# Reshaping a nanobody interface against thiol peroxidase

The target is thiol peroxidase.

Target sequence: MKKISLLSLFLFGIMSYNSTFAQERVITRGVEVSTNGYMPEVGVMAPDFSATDKGMNEVSLSSFKGKKVVLNIFPSLDTPTCALSVRHFNADAASLENTVVLCVSKDLPFAQSRFCSTEGLDRVIPLSVFRSEDFEKNYGLVITEGPMRGLTTRAVIVIDETGKIIYRQLVKNVSEEPDYQKALERLK

Starting nanobody, numbered sequentially along the chain: QVQLVESGGGLVQAGDSLRLSCAASGRTSSIFAMAWFRQAPGKEREFVAAIILAYGVTYYADSVRGRFTISKDNAKNTVNLRMNSLKSEDTAIYYCAASLNRRFSRSDDEEEYNYWGQGTQVTVSS

Computed backbone of the complex, before any changes:
């Protein structure tokens, strides 16, 4: 009696996991791969998440409520696309009134001091989601296939002062830069 | 335990500037954010400014935006409030407050702040 019920619950649980996920498709190193879900839509409240700063302390996205927040999301601080143009965008966005830039990747926090800790840019904050289950579950931006699996894809999300997403871009080819000009236009 | 001591209050004329300081002592490494609140005679205490210490991110009440600047001095474990273009309505007791809450989401809410100073009087005469 109970054995049949346990088997049914097990099969139902597996089917629910497999059937409830849809994913984004992106190109890494010339190959199209899936992410672990869908990126949140414009017009919804940005899902909260905890991330780890360079001091190994946790901070939540909600701690920046009242600011315009840019999520600049990328595979790693150590990739070639983390180039001069990324730094210029971060500086331009952070110089705008009432704006904070969160640089989000799966890099361990130890790497953060090498790239985004530039003078005069206190409002450009590198954050690691290497152990952020709520970011992974709710943002759908983790690559699930190929040599880059486990890293975040490349995306930009702009969040208004109330916590609502007002702009998003999922970069189709992960090695290409986001359209930073469009993101800046939504911040102004 | 965290202790907060304000200083720098006094009597000034309208249009003048004044700098308040808040020295934190005790378990200061656990402080996530610090803020200034003020209470005028016969009024409720109101938010003035806040700073998230690790990131230097600041918040201001609309009544002081553009005139007041909150900043931190890492070398002295202090937070400062530079008040420019003072008005008679800025007359109040100014309180320093500290929050230990890393899920801090409402900088203007007194309930977010765990520790409070004794206050320092600022009087702005015409």
């Amino acid at each position: 009696m109970k054995k049949i019920s346990l088997l049914s619950l097990f099969l139902f649980g597996i089917m629910s996991y497999n059937s409830t996920f849809a994913q984004e498709r992106v190109i890494t190193r010339g190959v199209e791969v899936s992410t672990n879900g869908y990126m949140p839509e414009v017009g919804v409240m940005a899902p909260d998440f905890s991330a780890t700063d360079k001091g190994m302390n946790e901070v939540s996205l909600s701690s920046f409520k009242g600011k315009k927040v840019v999520l600049n999301i990328f595979p790693s601080l150590d990739t070639p696309t983390c180039a001069l143009s990324v730094r210029h965008f971060n500086a331009d966005a952070a110089s705008l009134e009432n704006t904070v830039v969160l640089c989000v990747s799966k890099d361990l926090p130890f790497a953060q001091s090498r790239f985004c800790s530039t003078e005069g840019l206190d409002r450009v904050i590198p954050l690691s989601v290497f152990r952020s289950e709520d970011f992974e579950k709710n943002y759908g931006l983790v690559i699930t296939e190929g040599p880059m699996r486990g890293l975040t894809t490349r995306a930009v999300i702009v969040i208004d002062e109330t916590g609502k997403i007002i702009y998003r871009q999922l970069v189709k080819n992960v090695s290409e830069e986001p359209d930073y000009q469009k993101a800046l236009e939504r911040l102004k | 335990q965290v202790q907060l001591v304000e200083s720098g209050g006094g009597l000034v004329q309208a249009g003048d500037s004044l700098r308040l300081s808040c020295a934190a002592s005790g378990r200061t490494s656990s402080i996530f954010a610090m803020a200034w609140f003020r209470q005028a005679p016969g009024k409720e205490r109101e938010f003035v400014a806040a700073i998230i210490l690790a990131y230097g991110v600041t918040y201001y009440a609309d009544s002081v935006r553009g005139r007041f600047t909150i900043s931190k001095d890492n070398a002295k474990n202090t937070v400062n409030l530079r008040m420019n273009s003072l008005k008679s309505e800025d007359t109040a007791i100014y309180y320093c407050a500290a929050s230990l809450n890393r899920r801090f989401s409402r900088s203007d809410d007194e309930e977010e702040y765990n520790y409070w100073g004794q206050g320092t009087q600022v009087t702005v005469s015409s």

Every structure and every ranking described here is a model's computed opinion of the interface; nothing was measured at the bench.

## 1. Y59W and S107H

The first round changed two binder residues. Y59, in CDR2, used its side chain to hydrogen-bond to the backbone of the target's S63 and K65, and it lay against G66 and K67. S107, in CDR3, had no steady contact with the target. The substitutions were Y59W and S107H.

The double variant ranked higher than the starting design and became the running best. W59 kept its hydrogen bond to the backbone of K65, gave up the one to S63, and gained contact with the target's F64. H107 made only light contact with K65 and G66. The larger aromatic surface of tryptophan against F64 probably helped, though the two changes were not tested apart.

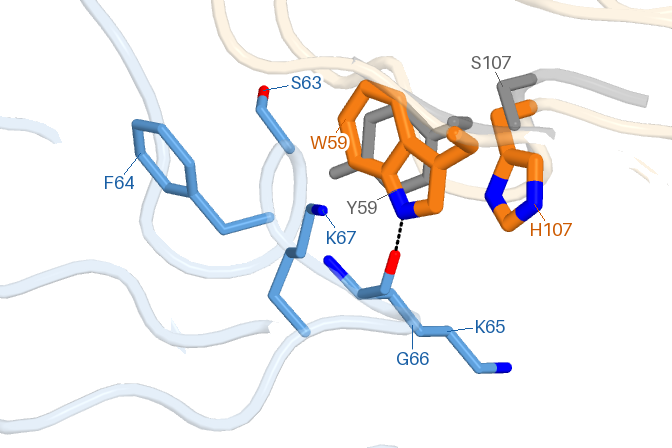
Close-up of Y59W and S107H, with the old side chains in gray, the new ones in orange and the target's S63, F64, K65, G66 and K67 in blue. Here and below, any dashes link polar atoms that lie close in one sampled model; a bond that most other predictions lack is treated as absent in the text.

## 2. W59Q and F104L

This round returned to position 59, where W59 now rested against the target's F64, G66 and K67 and hydrogen-bonded to the backbone of K65. It also changed F104 in CDR3, whose own backbone hydrogen-bonded to the target's S63. The substitutions were W59Q and F104L.

The pair was predicted to destabilize the complex severely, so the running best stood. The model could no longer place the binder with confidence, which leaves no new contacts to interpret. Glutamine is polar and has no aromatic ring to set against F64, a likely part of the problem, but F104L came along with it and its share is unknown.

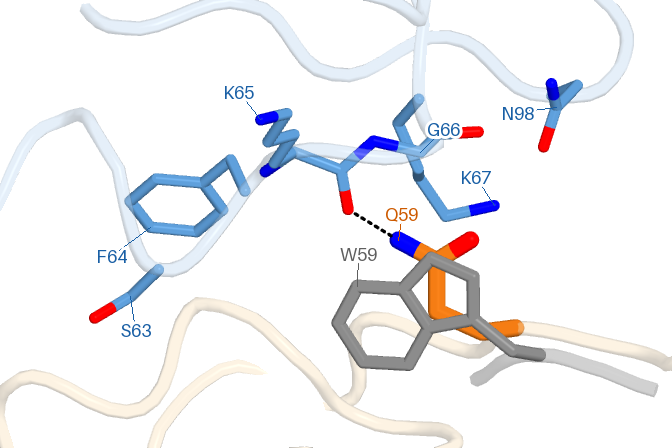
Close-up of W59Q, with the target's S63, F64, K65, G66, K67 and N98.

## 3. Y55R, V57T and F104L

Two CDR2 residues changed here along with F104. Y55 hydrogen-bonded to the target's D53 and nestled among D53, V59, F64 and I125. V57 sat against F64 and K67, and the backbone of F104 held S63. The substitutions were Y55R, V57T and F104L.

The triple variant was a far poorer predicted binder than the running best, which was kept. Again the model offered no trustworthy placement. Arginine at 55 would bring a positive charge to a site lined partly by nonpolar V59, F64 and I125, which may have hurt despite the nearby acid, D53. With three changes made together, that remains a suspicion.

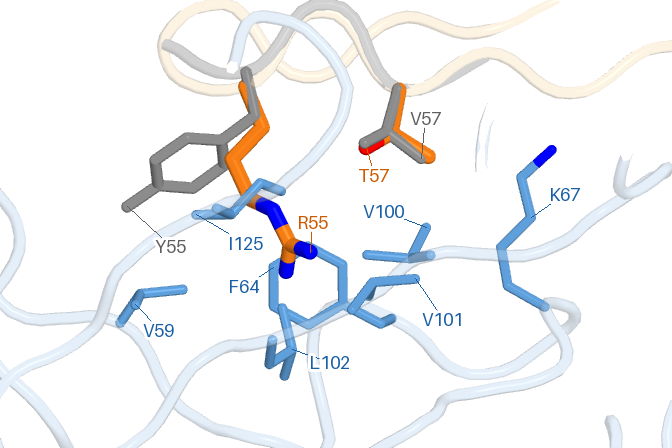
Close-up of Y55R and V57T, the variant laid onto the earlier design's pose, with the target's V59, F64, K67, V100, V101, L102 and I125.

## 4. R102Y and R103P

Next came two neighbouring arginines in CDR3. R102 lay against the target's N57 and hydrogen-bonded through its backbone to S63, while R103 formed a salt bridge with D48. The substitutions were R102Y and R103P.

The variant ranked lower, and the running best carried on unchanged. Y102 now lay against the target's E58, and P103 only grazed the same residue. Elsewhere, V57 lost its contact with F64, W59 its contact with G66, and S105 its contact with S62. Proline is small and offers little surface, so a looser fit is a reasonable inference, but the two substitutions cannot be separated.

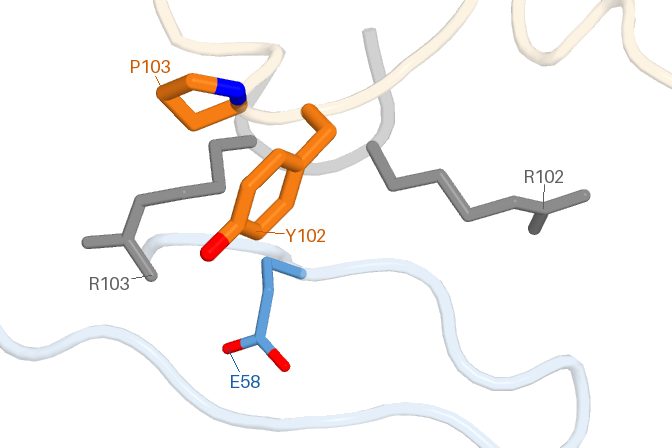
Close-up of R102Y and R103P, the old binder laid onto the new pose, with the target's E58.

## 5. F32K and W59Y

F32, in CDR1, rested on the target's V59 and S63. W59 covered F64, G66 and K67 and hydrogen-bonded to the backbone of K65. The substitutions were F32K and W59Y, the second restoring the starting residue.

This combination was predicted to destabilize the complex badly, and it was set aside. No reliable pose emerged. Tyrosine at 59 had been part of the starting design, which did have a defined interface, so the reversion alone seems an unlikely cause. Suspicion falls more on lysine, which puts a charge where an aromatic ring had met V59, though no variant here isolates it.

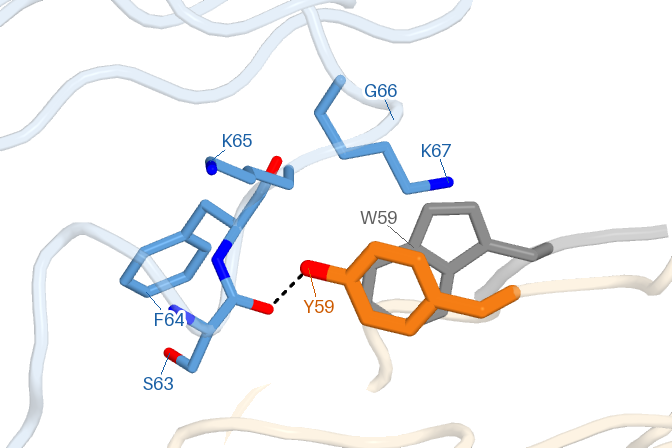
Close-up of W59Y, with the target's S63, F64, K65, G66 and K67.

## 6. I52S, W59Y and R102N

Three positions changed in this round. I52, in CDR2, made slight contact with the target's S63 and F64. W59 held its place over F64, G66 and K67, bonded to the backbone of K65, and R102 lay against N57 with its backbone bonded to S63. The substitutions were I52S, W59Y and R102N.

The variant ranked far below the running best, which was retained. The predicted arrangement was too uncertain to read contacts from. Serine is smaller and more polar than isoleucine, a poor match for F64, and that may have contributed; how much each change cost cannot be told.

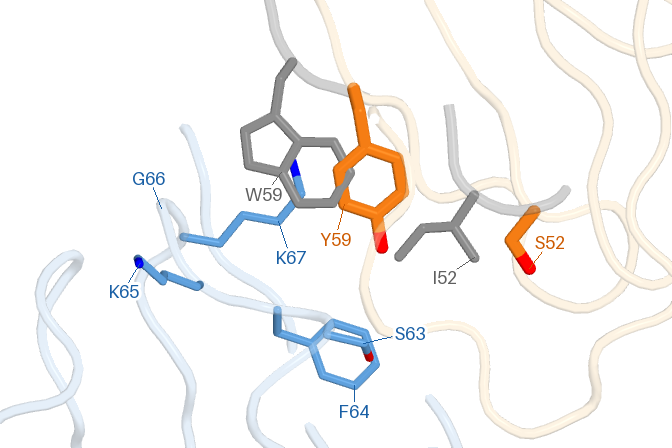
Close-up of W59Y and I52S, with the target's S63, F64, K65, G66 and K67.

## 7. V57F, W59N and F104S

V57 contacted the target's F64 and K67; W59 contacted F64, G66 and K67 and hydrogen-bonded to the backbone of K65; F104 bonded to S63 through its backbone. The substitutions were V57F, W59N and F104S.

Together they made a much poorer predicted binder, and the running best remained in place. The model lost confidence in how the two proteins meet. Asparagine is small and polar and cannot supply the broad aromatic face that W59 turned toward F64, which is one plausible cause among three.

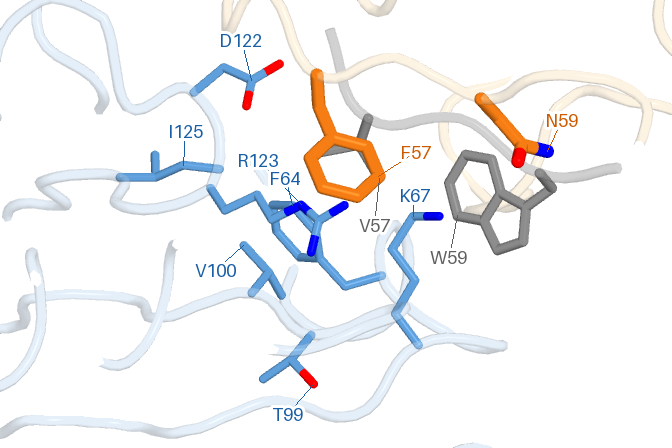
Close-up of V57F and W59N, with the target's F64, K67, T99, V100, D122, R123 and I125.

## 8. I52L and Y55L

This round put leucine at two CDR2 positions. I52 lightly met the target's S63 and F64. Y55 hydrogen-bonded to D53 and sat against D53, V59, F64 and I125. The substitutions were I52L and Y55L.

The variant was a poorer predicted binder, though the drop was not among the severe ones, and the running best was kept. L55 still lay against D53, F64 and I125 but lost V59 and the hydrogen bond to D53. L52 kept only a faint contact with F64. R102 gained a hydrogen bond to N57, while W59 lost G66. Leucine's side chain cannot hydrogen-bond, so the missing link to D53 probably mattered.

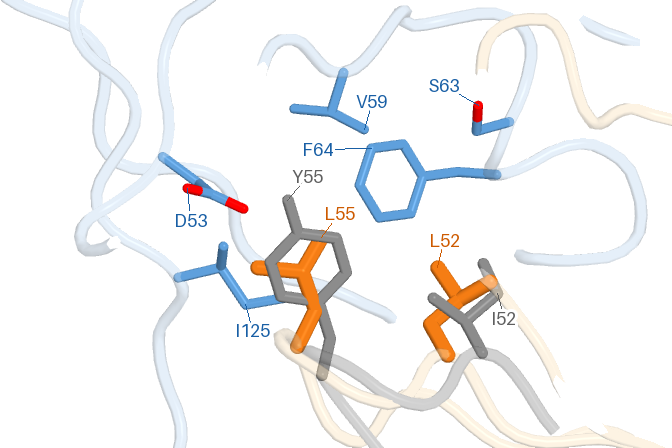
Close-up of Y55L and I52L, with the target's D53, V59, S63, F64 and I125.

## 9. F32M and Y55R

F32 rested on the target's V59 and S63, and Y55 held D53 by a hydrogen bond while touching V59, F64 and I125. The substitutions were F32M and Y55R.

The pair ranked far lower and was not carried forward. No dependable pose was predicted. Methionine at 32 stays nonpolar, whereas arginine at 55 replaces an aromatic ring with a flexible, charged chain. The second looks like the more disruptive change, but the round does not prove it.

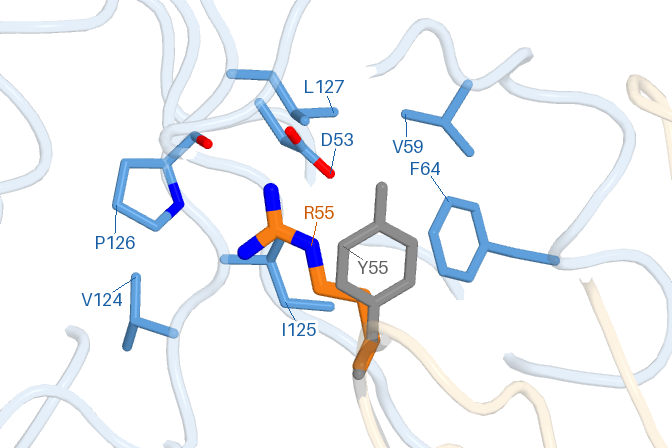
Close-up of Y55R, the variant laid onto the earlier design's pose, with the target's D53, V59, F64, V124, I125, P126 and L127.

## 10. R103W, F104T and R106G

Three CDR3 residues changed at once. R103 formed a salt bridge with the target's D48, F104 bonded to S63 through its backbone, and R106 had no steady contact. The substitutions were R103W, F104T and R106G.

This variant was a better predicted binder and became the running best. W103 hydrogen-bonded to S63 through its backbone, T104 lightly met S62, and G106 came just within reach of K65. R102 moved onto E58 and V59 and hydrogen-bonded to S60. In exchange, V57 lost F64, W59 lost G66, and S105 lost S62. These contacts show a trade more than a clear gain, so they do not fully explain the improvement or show which substitution drove it.

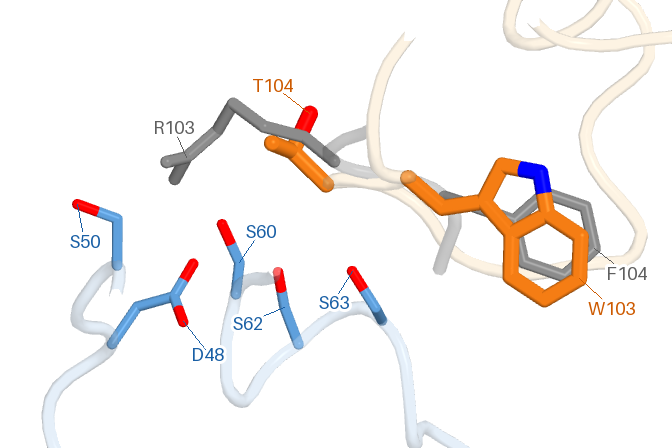
Close-up of R103W and F104T, with the target's D48, S50, S60, S62 and S63.

## 11. Y55K

A single substitution was tested here. Y55 hydrogen-bonded to the target's D53 and lay against D53, F64 and I125. The change was Y55K.

It was predicted to destabilize the complex strongly, and the running best did not change. The model found no confident placement. Because nothing else was altered, the loss can be assigned to this position. Lysine could in principle attract D53, but it lacks the aromatic ring that met F64 and I125, and its charge suits those nonpolar neighbours poorly.

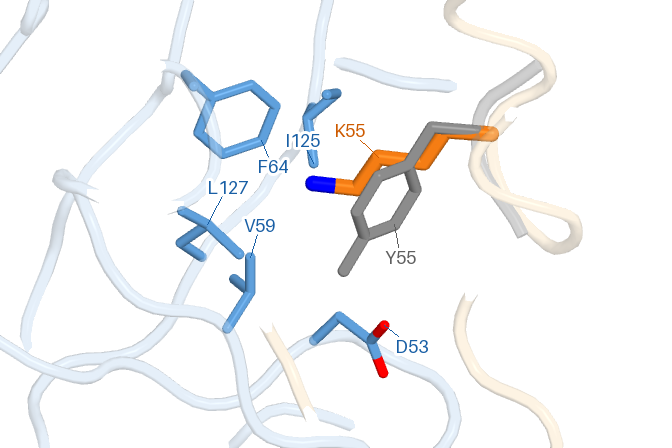
Close-up of Y55K, the variant laid onto the earlier design's pose, with the target's D53, V59, F64, I125 and L127.

## 12. W103A, T104F and S105G

This round revisited the tip of CDR3. W103 bonded to the target's S63 through its backbone, T104 lightly met S62, and S105 bonded to K65 through its backbone. The substitutions were W103A, T104F and S105G.

The variant ranked lower than the running best, which was retained. A103 only brushed S60, S62 and S63, and G105 only brushed S62 and K65, while the backbone of F104 regained its bonds to S63. R102 formed a salt bridge with D53 and touched N57 but gave up V59 and S60; V57 recovered F64. Since contacts were both won and lost, they do not settle the matter. The small side chains of alanine and glycine may simply cover too little of the target.

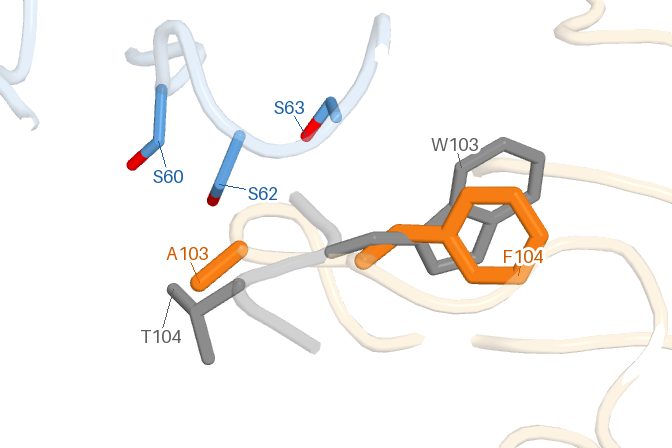
Close-up of W103A and T104F, with the target's S60, S62 and S63.

## 13. F32V

The CDR1 position came up again, this time alone. F32 lay against the target's V59. The change was F32V.

The substitution was predicted to stabilize the complex, and the variant became the running best. The pose shifted: V32 now met N57, I52 settled against F64, and the backbones of N101 and W103 each hydrogen-bonded to the backbone of E58. Y55 lost its contact with F64, and R102 lost E58 and V59. Valine is smaller than phenylalanine yet still nonpolar, which may have let the binder settle into this new arrangement.

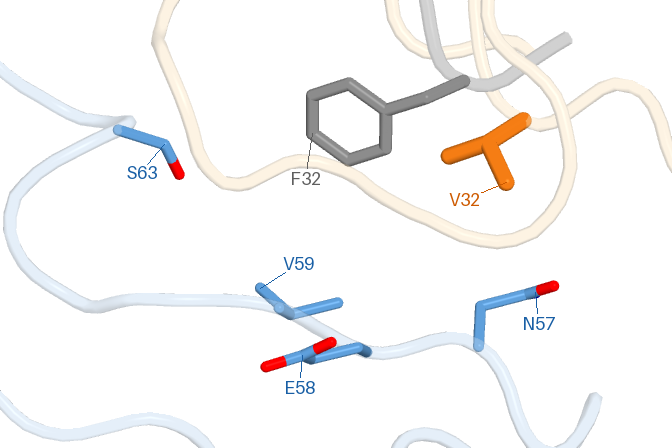
Close-up of F32V, with the target's N57, E58, V59 and S63.

## 14. G56A and T104N

G56, in CDR2, came only lightly near the target's R123. T104 now lay against E58 and S60 and hydrogen-bonded to S60 through its backbone. The substitutions were G56A and T104N.

The pair was a far poorer predicted binder, and the running best held. A56 contacted D122, but N104 had no steady partner. V32 lost N57, I52 lost F64, and the backbone bond between N101 and E58 disappeared. The breadth of these losses fits the large drop, but it does not reveal which substitution began them.

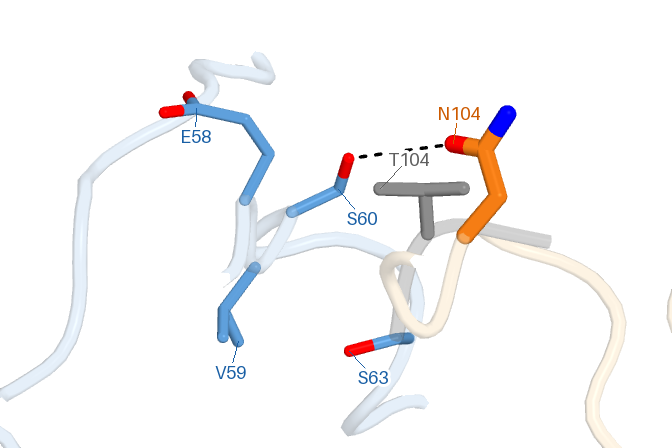
Close-up of T104N, with the target's E58, V59, S60 and S63.

## 15. V32K, R102N and T104F

V32 met the target's N57, R102 had slight contact with N57 and E58, and T104 lay against E58 and S60 with its backbone bonded to S60. The substitutions were V32K, R102N and T104F.

The variant ranked far lower and was dropped. Its pose shifted, leaving K32 and F104 without steady contacts, while N102 lay against N57. W103 gained a hydrogen bond to D53 and contact with V59, and V57 met K67. Against that, I52 and W59 both lost F64, and N101 lost E58. Lysine's charge in place of a small nonpolar side chain may be part of the cause, but the three changes came together.

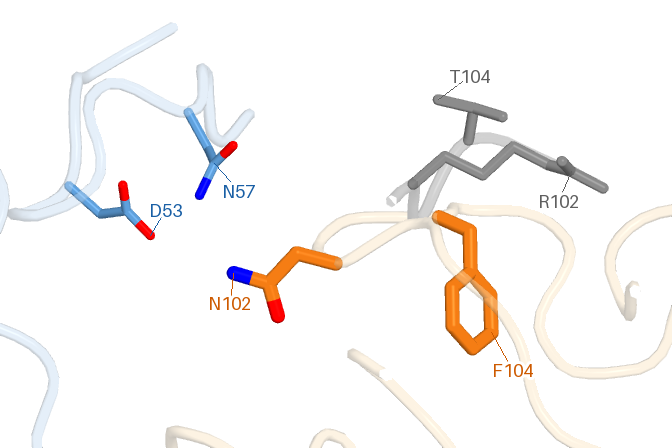
Close-up of T104F and R102N, the old binder laid onto the new pose, with the target's D53 and N57.

## The final design

The overall best was the F32V variant from round 13, which also carried Y59W, S107H, R103W, F104T and R106G. It ranked far higher than the starting design, with a confidently predicted interface.

Final sequence: QVQLVESGGGLVQAGDSLRLSCAASGRTSSIVAMAWFRQAPGKEREFVAAIILAYGVTWYADSVRGRFTISKDNAKNTVNLRMNSLKSEDTAIYYCAASLNRWTSGHDDEEEYNYWGQGTQVTVSS

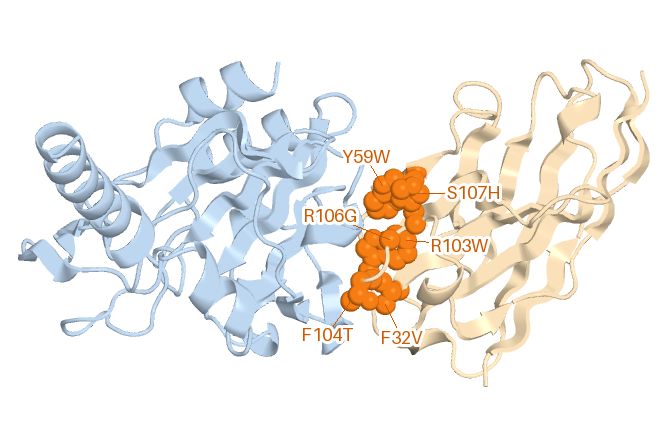
The whole final complex, with the target in pale blue, the binder in pale orange and the side chains that differ from the start as orange spheres.

## What this target wants from a binder

The predictions favor a CDR2 anchored by aromatic residues. Tyrosine at 55 is the best supported: it bonds to the target's D53 and rests on I125. Lysine failed there on its own, arginine failed in both combinations that included it, and leucine did less harm alongside I52L. A positive charge at 55 is the clearest thing to avoid.

At 59, tryptophan is favored for covering F64 and K67 while bonding to the backbone of K65. Tyrosine is workable, as the starting design showed, whereas polar glutamine and asparagine appeared only in failed combinations. Nonpolar isoleucine at 52 and valine at 57 look worth keeping, with less certainty, because their replacements were never tested alone.

At 32, a small nonpolar residue is favored. Valine improved on phenylalanine by itself, and lysine sat in two combinations that fared badly.

In CDR3, the final model gives W103 a central role, touching S63 and F64 and hydrogen-bonding to E58, S60 and S63. Proline and alanine at 103 both came with lower rankings, so a large side chain seems preferable there. Threonine at 104 suits this arrangement, lying against E58 and S60, while asparagine and phenylalanine did poorly in its place, always with other changes. Near K65, D108 supplies a salt bridge and H107 adds contact, so an acidic residue at 108 makes chemical sense, although that position was never varied.